Biochemist: The target is a hydrogenase maturation protease from candidate division MSBL1: MKGIIGIGNPLKSDDGIGVALLREMEKREFPQQVQTFEVGIASMDLLHILEDLDKAILIDAVHFGGAPGDYCFFTPDNVDSLQESSSPHTADILDVLELSREMGGLPEEIIIMGIEPDDTSFGEGFSKNLEENFPELKKTLYEKIGVFFEF

The starting design is a 72-residue minibinder: MEKRRIIRFFLADVRKFDEETLEEILRELDPDDVIEVFLDRETESGRIVKTFRLTPFEFRKLAEYALSRANR

Structure prediction before any mutation:
């Protein structure tokens, strides 16, 4: 089973980019069925979502050292981020993926699309950099879905 | 004055809980507790050492997931 997971909070500006991109992909038709999941924060609920998937694409706002609006694709094994931080109030996406792996529920193939945010303050809508790059983000994600899911 | 306990488990022990043990542990948790779950494991590529800091709600979700995996 193939799934796309959009992570983030649409009420916190750029933090909603993963959910927004997911919703754009829900408007598209694919050669095979693709399940979509909206997740407000990276949390233990991801463990249950992931265990039913063979292939998964996660979309999240991530500080990886790029310019705002930049994107990268990475896996749990090849994350090389100098700006990762842990939060005592929630597990971040990488912690959840590590737990999923240790428990034997990690999809056979998994990739994360990280998008560098500019502004994550309370508010709807995206910073100028993300708005300007949104068409490219959509195109890149759509193409990645085809390649990664082998459509 | 806020009381905040830190309760510690190894992940390997969390994976071994049966349903009865898990319910007993969860019954005794306070909402403000901090649960630290330790991963310390040798692999072919080296030693993995990590601490996961969880709320009681997150811990319940993790432990219930572990129980479901063990029962298949």

How does it sit?

Structural biologist: Its first and third helices and two strands cover a largely helical patch, where the target's M44, L47, L99 and M103 lie among the acidic D45, E51, D95, E98 and E102. All structures and outcomes here are computed, not measured.

Biochemist: Take F to N at position 52 and Y to V at 65. The binder's F52 contacts the target's D95, E98 and L99; its Y65 contacts L47, H48 and M103. Predicted gain, loss, or wash?

Structural biologist: A large loss, with no reliable pose. Removing both rings probably strips away too much packing. The starting design remains the parent, our best so far.

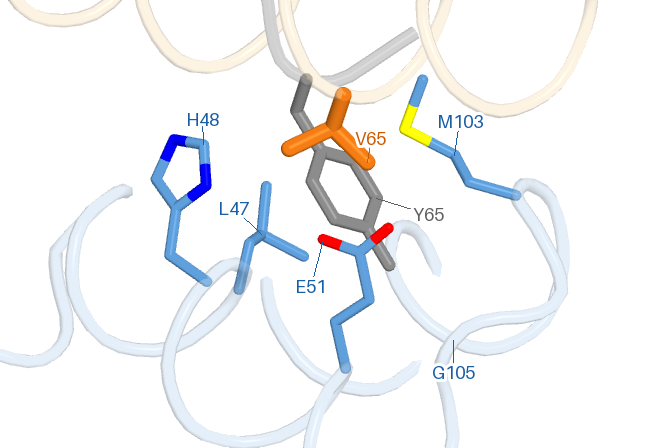
Y65V near target L47, H48 and M103, with the old side chain gray, the new orange and target residues blue. Here and below, any dashes link polar atoms that lie close in one sampled model; only those that persist from model to model count as bonds in the text.

Biochemist: Next, K to R at 61 and Y to F at 65. K61 touches target M44 and pairs with D45. Is predicted binding better, or not?

Structural biologist: About unchanged, so the parent stays. R61 keeps those partners and adds H48; F65 keeps tyrosine's and adds E51. Preserving charge and ring seems sufficient.

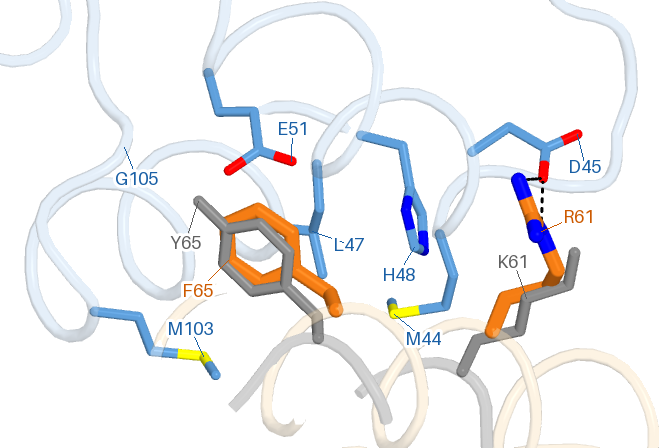
K61R and Y65F near target M44, D45, L47 and H48.

Biochemist: Does E to Q at 58, which rests on target M44, plus Y to I at 65 improve the modelled fit?

Structural biologist: No, predicted binding worsens, and the pose is uncertain. Isoleucine may not replace the ring, though neither edit is isolated.

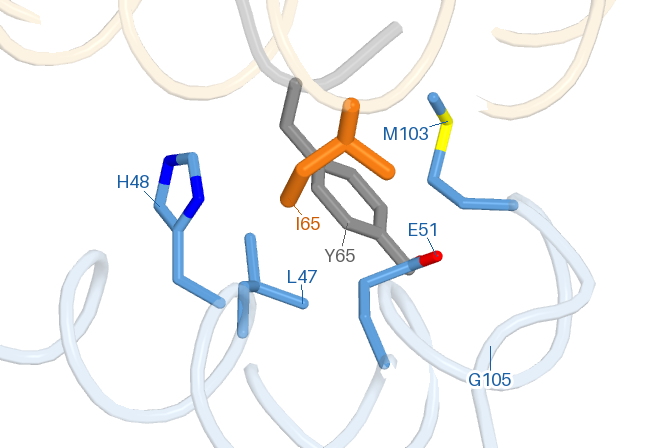
Y65I near target L47, H48 and M103.

Biochemist: R15, on the first helix, touches target M103; F38, on a strand, has no steady partner. Is R to Q at 15 with F to I at 38 an upgrade?

Structural biologist: Yes, a predicted upgrade, and the new parent. Q15 still touches M103, I38 still lacks a partner, and the binder's R69 now packs against G104. Those contacts don't clearly explain the gain.

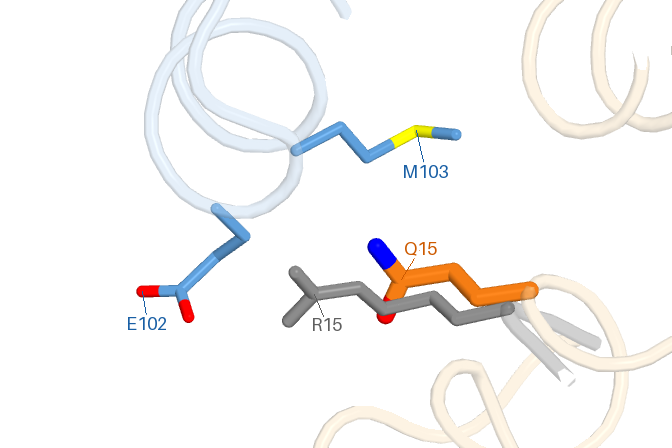
R15Q near target E102 and M103.

Biochemist: K50 pairs with target D95 and E98. R69 pairs with E51 and hydrogen-bonds to the M103 and G104 backbone. Would K to D at 50 and R to E at 69 be expected to raise or lower predicted affinity?

Structural biologist: Lower it, most likely. D50 lands near E98 and E69 near E51, presumably turning attraction into repulsion.

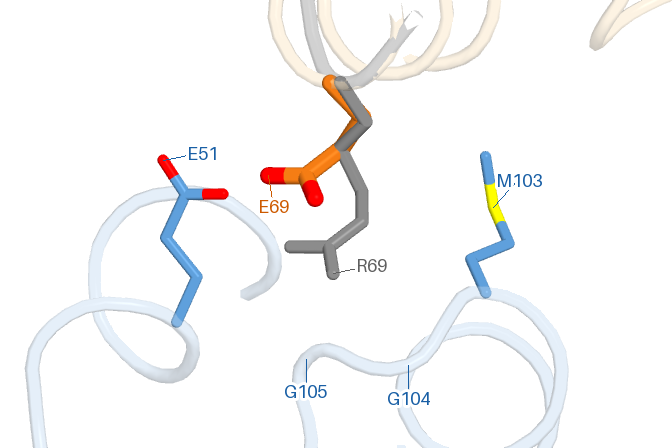
R69E near target E51, M103 and G104.

Biochemist: Now T to D at 43, a loop position with no steady contact, and E to Q at 58, which only grazes target M44. Gain, loss, or wash?

Structural biologist: A predicted gain, and both edits carry forward. Q58 packs against M44 and hydrogen-bonds to the target's A42 backbone; D43 finds no partner. Glutamine's amide can donate a hydrogen bond where glutamate's carboxylate cannot, which may help, but the edits share the credit.

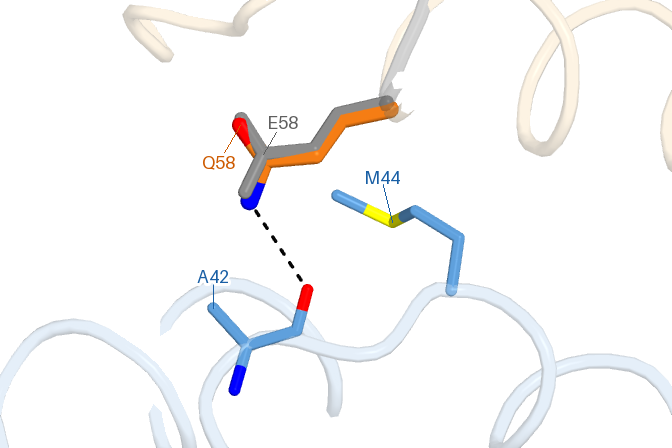
E58Q near target A42 and M44.

Biochemist: R41 forms a salt bridge with target E102, and K61 with D45. After R to E at 41 and K to R at 61, is predicted binding better?

Structural biologist: It's far worse, with no dependable pose. R61 was tolerated earlier, so I suspect placing an acid opposite E102.

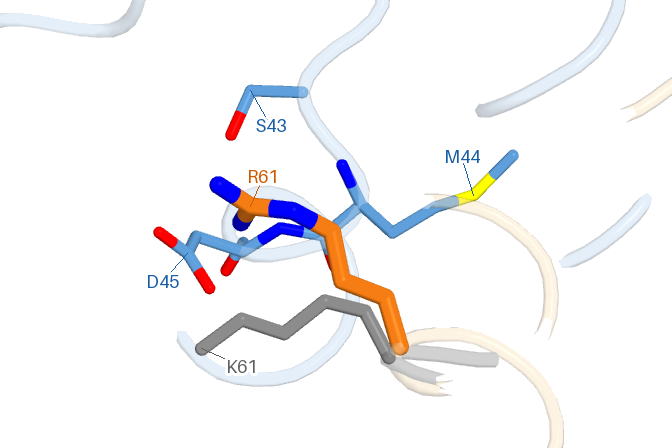
K61R laid onto the earlier design's pose, near target S43, M44 and D45.

Biochemist: L39 lies against target E102, and A66 skims M103. Do L to F at 39 and A to L at 66 improve complementarity?

Structural biologist: No, predicted binding falls sharply, and no convincing pose emerges. Either larger side chain might crowd the interface.

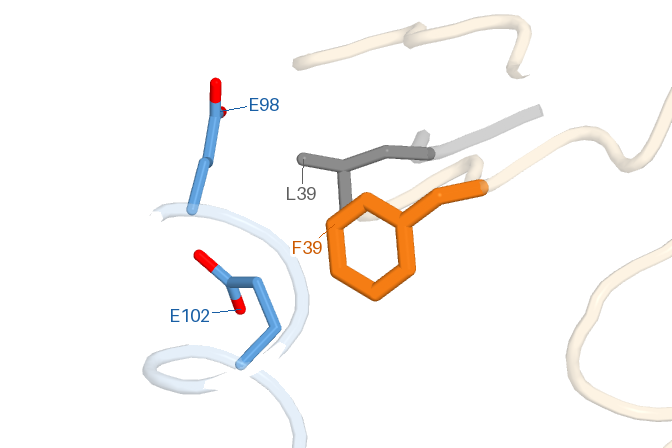
L39F near target E98 and E102.

Biochemist: Is K to F at 50 alone, the lysine beside target D95 and E98, an upgrade?

Structural biologist: No, a predicted downgrade. F50 leans on E98, but the salt bridges vanish. Packing apparently can't replace the charge.

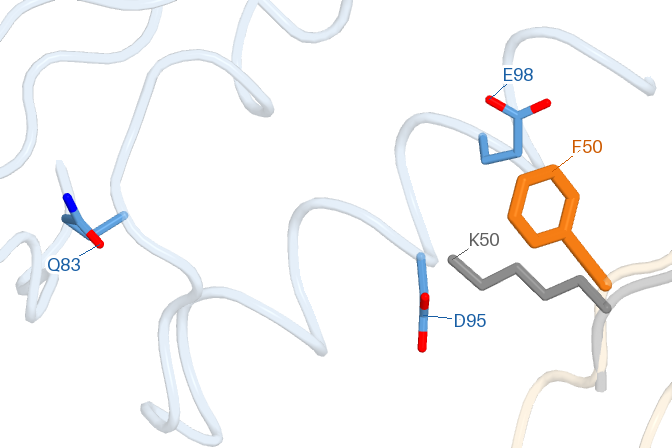
K50F near target Q83, D95 and E98.

Biochemist: Would K to N at 61 and R to S at 69, the partners of target D45 and E51, raise or lower predicted binding?

Structural biologist: Lower it, the prediction says. N61 retains only M44, while S69 hardly reaches E51 and loses the backbone hydrogen bonds. Short, neutral residues seem poor substitutes here.

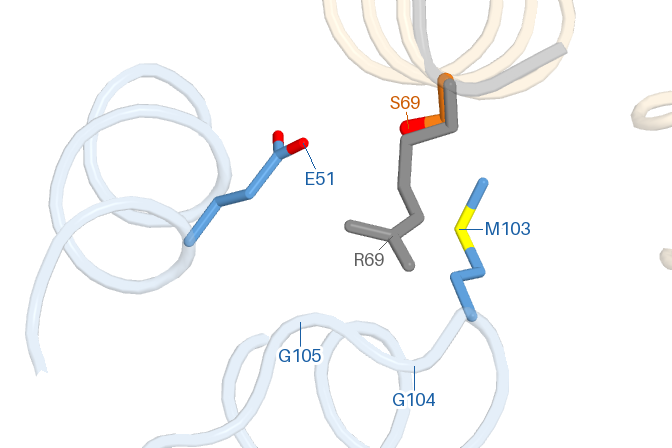
R69S near target E51, M103 and G104.

Biochemist: What about R to N at 41, opposite target E102, with A to I at 66, beside M103: gain, loss, or wash?

Structural biologist: A large predicted loss, without a trustworthy pose. Lost charge, added bulk or both could be responsible.

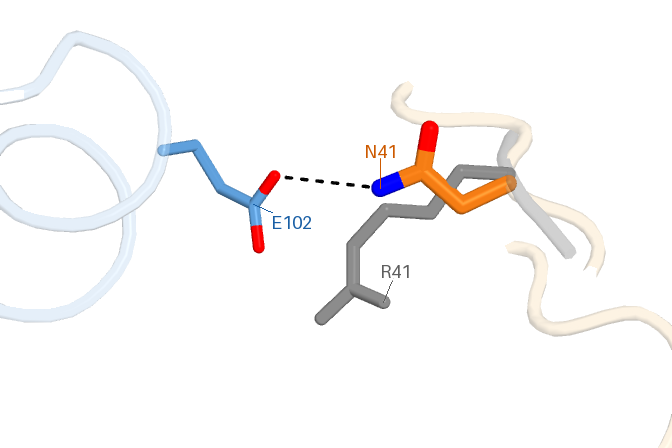
R41N near target E102.

Biochemist: Y65 now contacts target L47, H48, E51 and M103. Is computed binding better after Y to L at 65 alone?

Structural biologist: It's predicted to be much worse, and the pose becomes unreliable. Only the mutant with phenylalanine there held up, suggesting this spot needs a flat aromatic ring, beyond mere hydrophobicity.

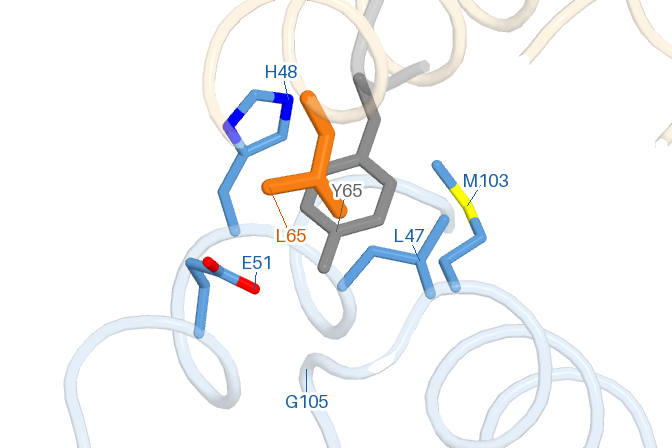
Y65L near target L47, H48, E51 and M103.

Biochemist: S68, on the third helix, just brushes target H48. Does S to W at 68 improve the fit?

Structural biologist: Yes, predicted binding improves, making this mutant the parent. W68 covers H48 and E51, and the binder's R69 now packs against E51 too. The indole plausibly buries surface that serine couldn't reach.

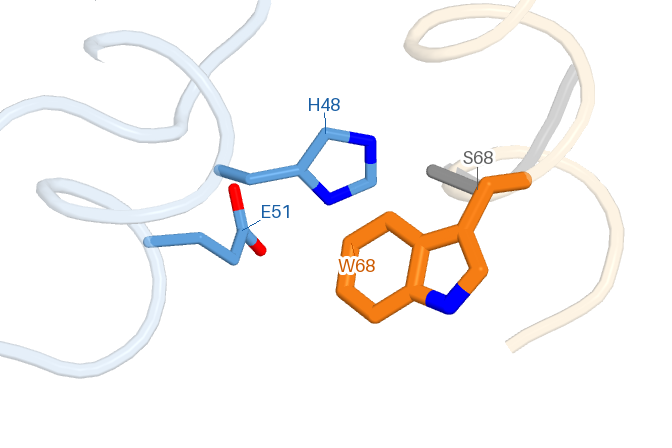
S68W near target H48 and E51.

Biochemist: Is R to D at 41, facing target E102, with W to L at 68, over H48 and E51, an upgrade?

Structural biologist: No, a steep predicted downgrade, with no settled pose. Charge repulsion and the lost ring may both contribute. Every mutant replacing R41 has fared badly, though each carried another edit.

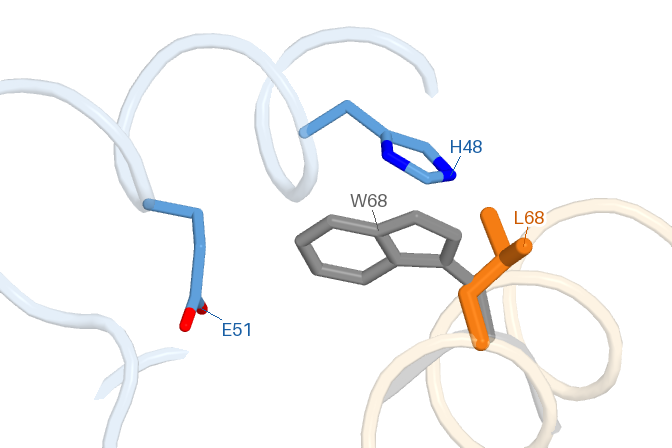
W68L laid onto the earlier design's pose, near target H48 and E51.

Biochemist: Q15 touches target M103, and L54, on a strand, touches M44. Would Q to M at 15 and L to W at 54 raise or lower predicted binding?

Structural biologist: Lower it greatly, in the prediction. M15 keeps M103 and W54 reaches both M44 and L99, but other contacts shuffle, and Q58 loses its hydrogen bond to A42. Tryptophan may disturb the seating, although the contacts hardly explain so large a drop.

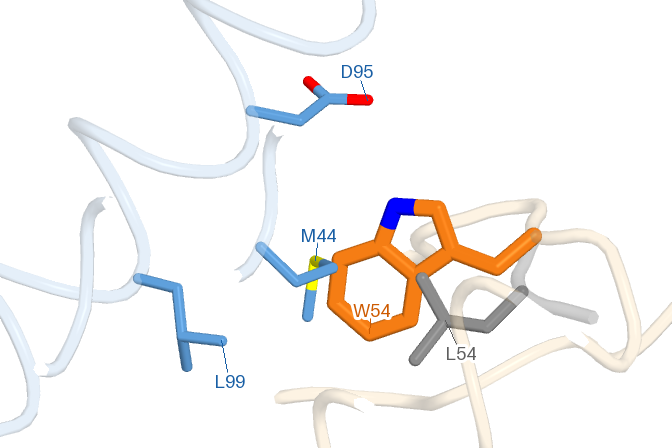
L54W near target M44, D95 and L99.

Biochemist: Next, L to Q at 39, against target E102, and F to L at 52, over D95, E98 and L99. Gain, loss, or wash?

Structural biologist: A predicted loss. Q39 hydrogen-bonds to E102 and reaches L99, while L52 lets go of E98. The new polar contact perhaps fails to repay the reduced hydrophobic packing.

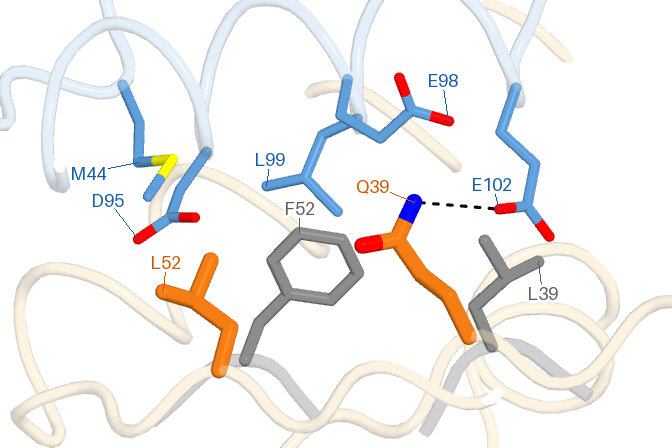
L39Q and F52L near target D95, E98, L99 and E102.

Biochemist: L62 sits against target M103. Is predicted binding better after L to M at 62?

Structural biologist: It's essentially unchanged, so leucine stays. M62 also reaches M44 and L47, but either hydrophobic side chain seems adequate.

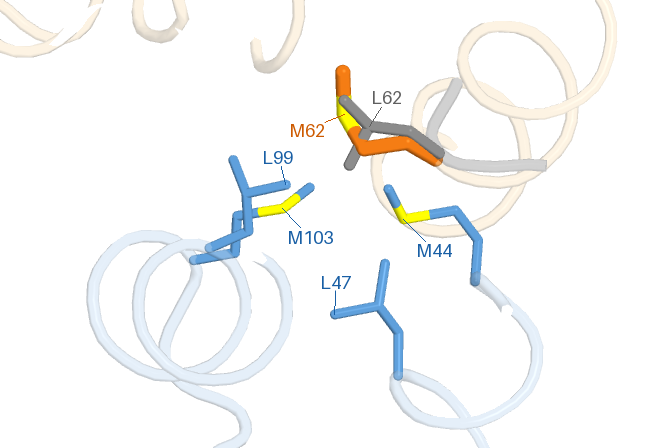
L62M near target M44, L47, L99 and M103.

Biochemist: Which design is best overall?

Structural biologist: The one carrying Q15, I38, D43, Q58 and W68, predicted to bind far better than the start, with a confidently modelled interface: MEKRRIIRFFLADVQKFDEETLEEILRELDPDDVIEVILDREDESGRIVKTFRLTPFQFRKLAEYALWRANR

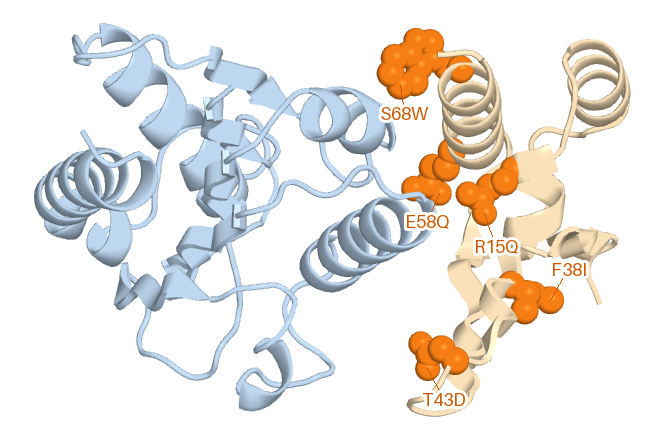
The final complex, with the target pale blue, the binder pale orange and side chains that differ from the start as orange spheres.

Biochemist: So what does this target want from a binder?

Structural biologist: The predictions favor hydrophobic packing bordered by positive charge. They favor an aromatic ring at binder position 65 against the target's L47, H48 and M103, tryptophan at 68 over H48 and E51, and probably phenylalanine at 52 over L99. Leucines at 11, 39, 54 and 62 complete the packing.

Around that, the binder's R41, K50, K61 and R69 meet the target's E102, D95 and E98, D45, and E51, respectively, while Q58 and R69 hydrogen-bond to its backbone.

The predictions argue against aliphatic residues at 65, against neutralizing or reversing those positive charges, and against extra bulk at 39, 54 or 66. Only the warnings for 50 and 65 rest on single edits; the others are inferred from pairs.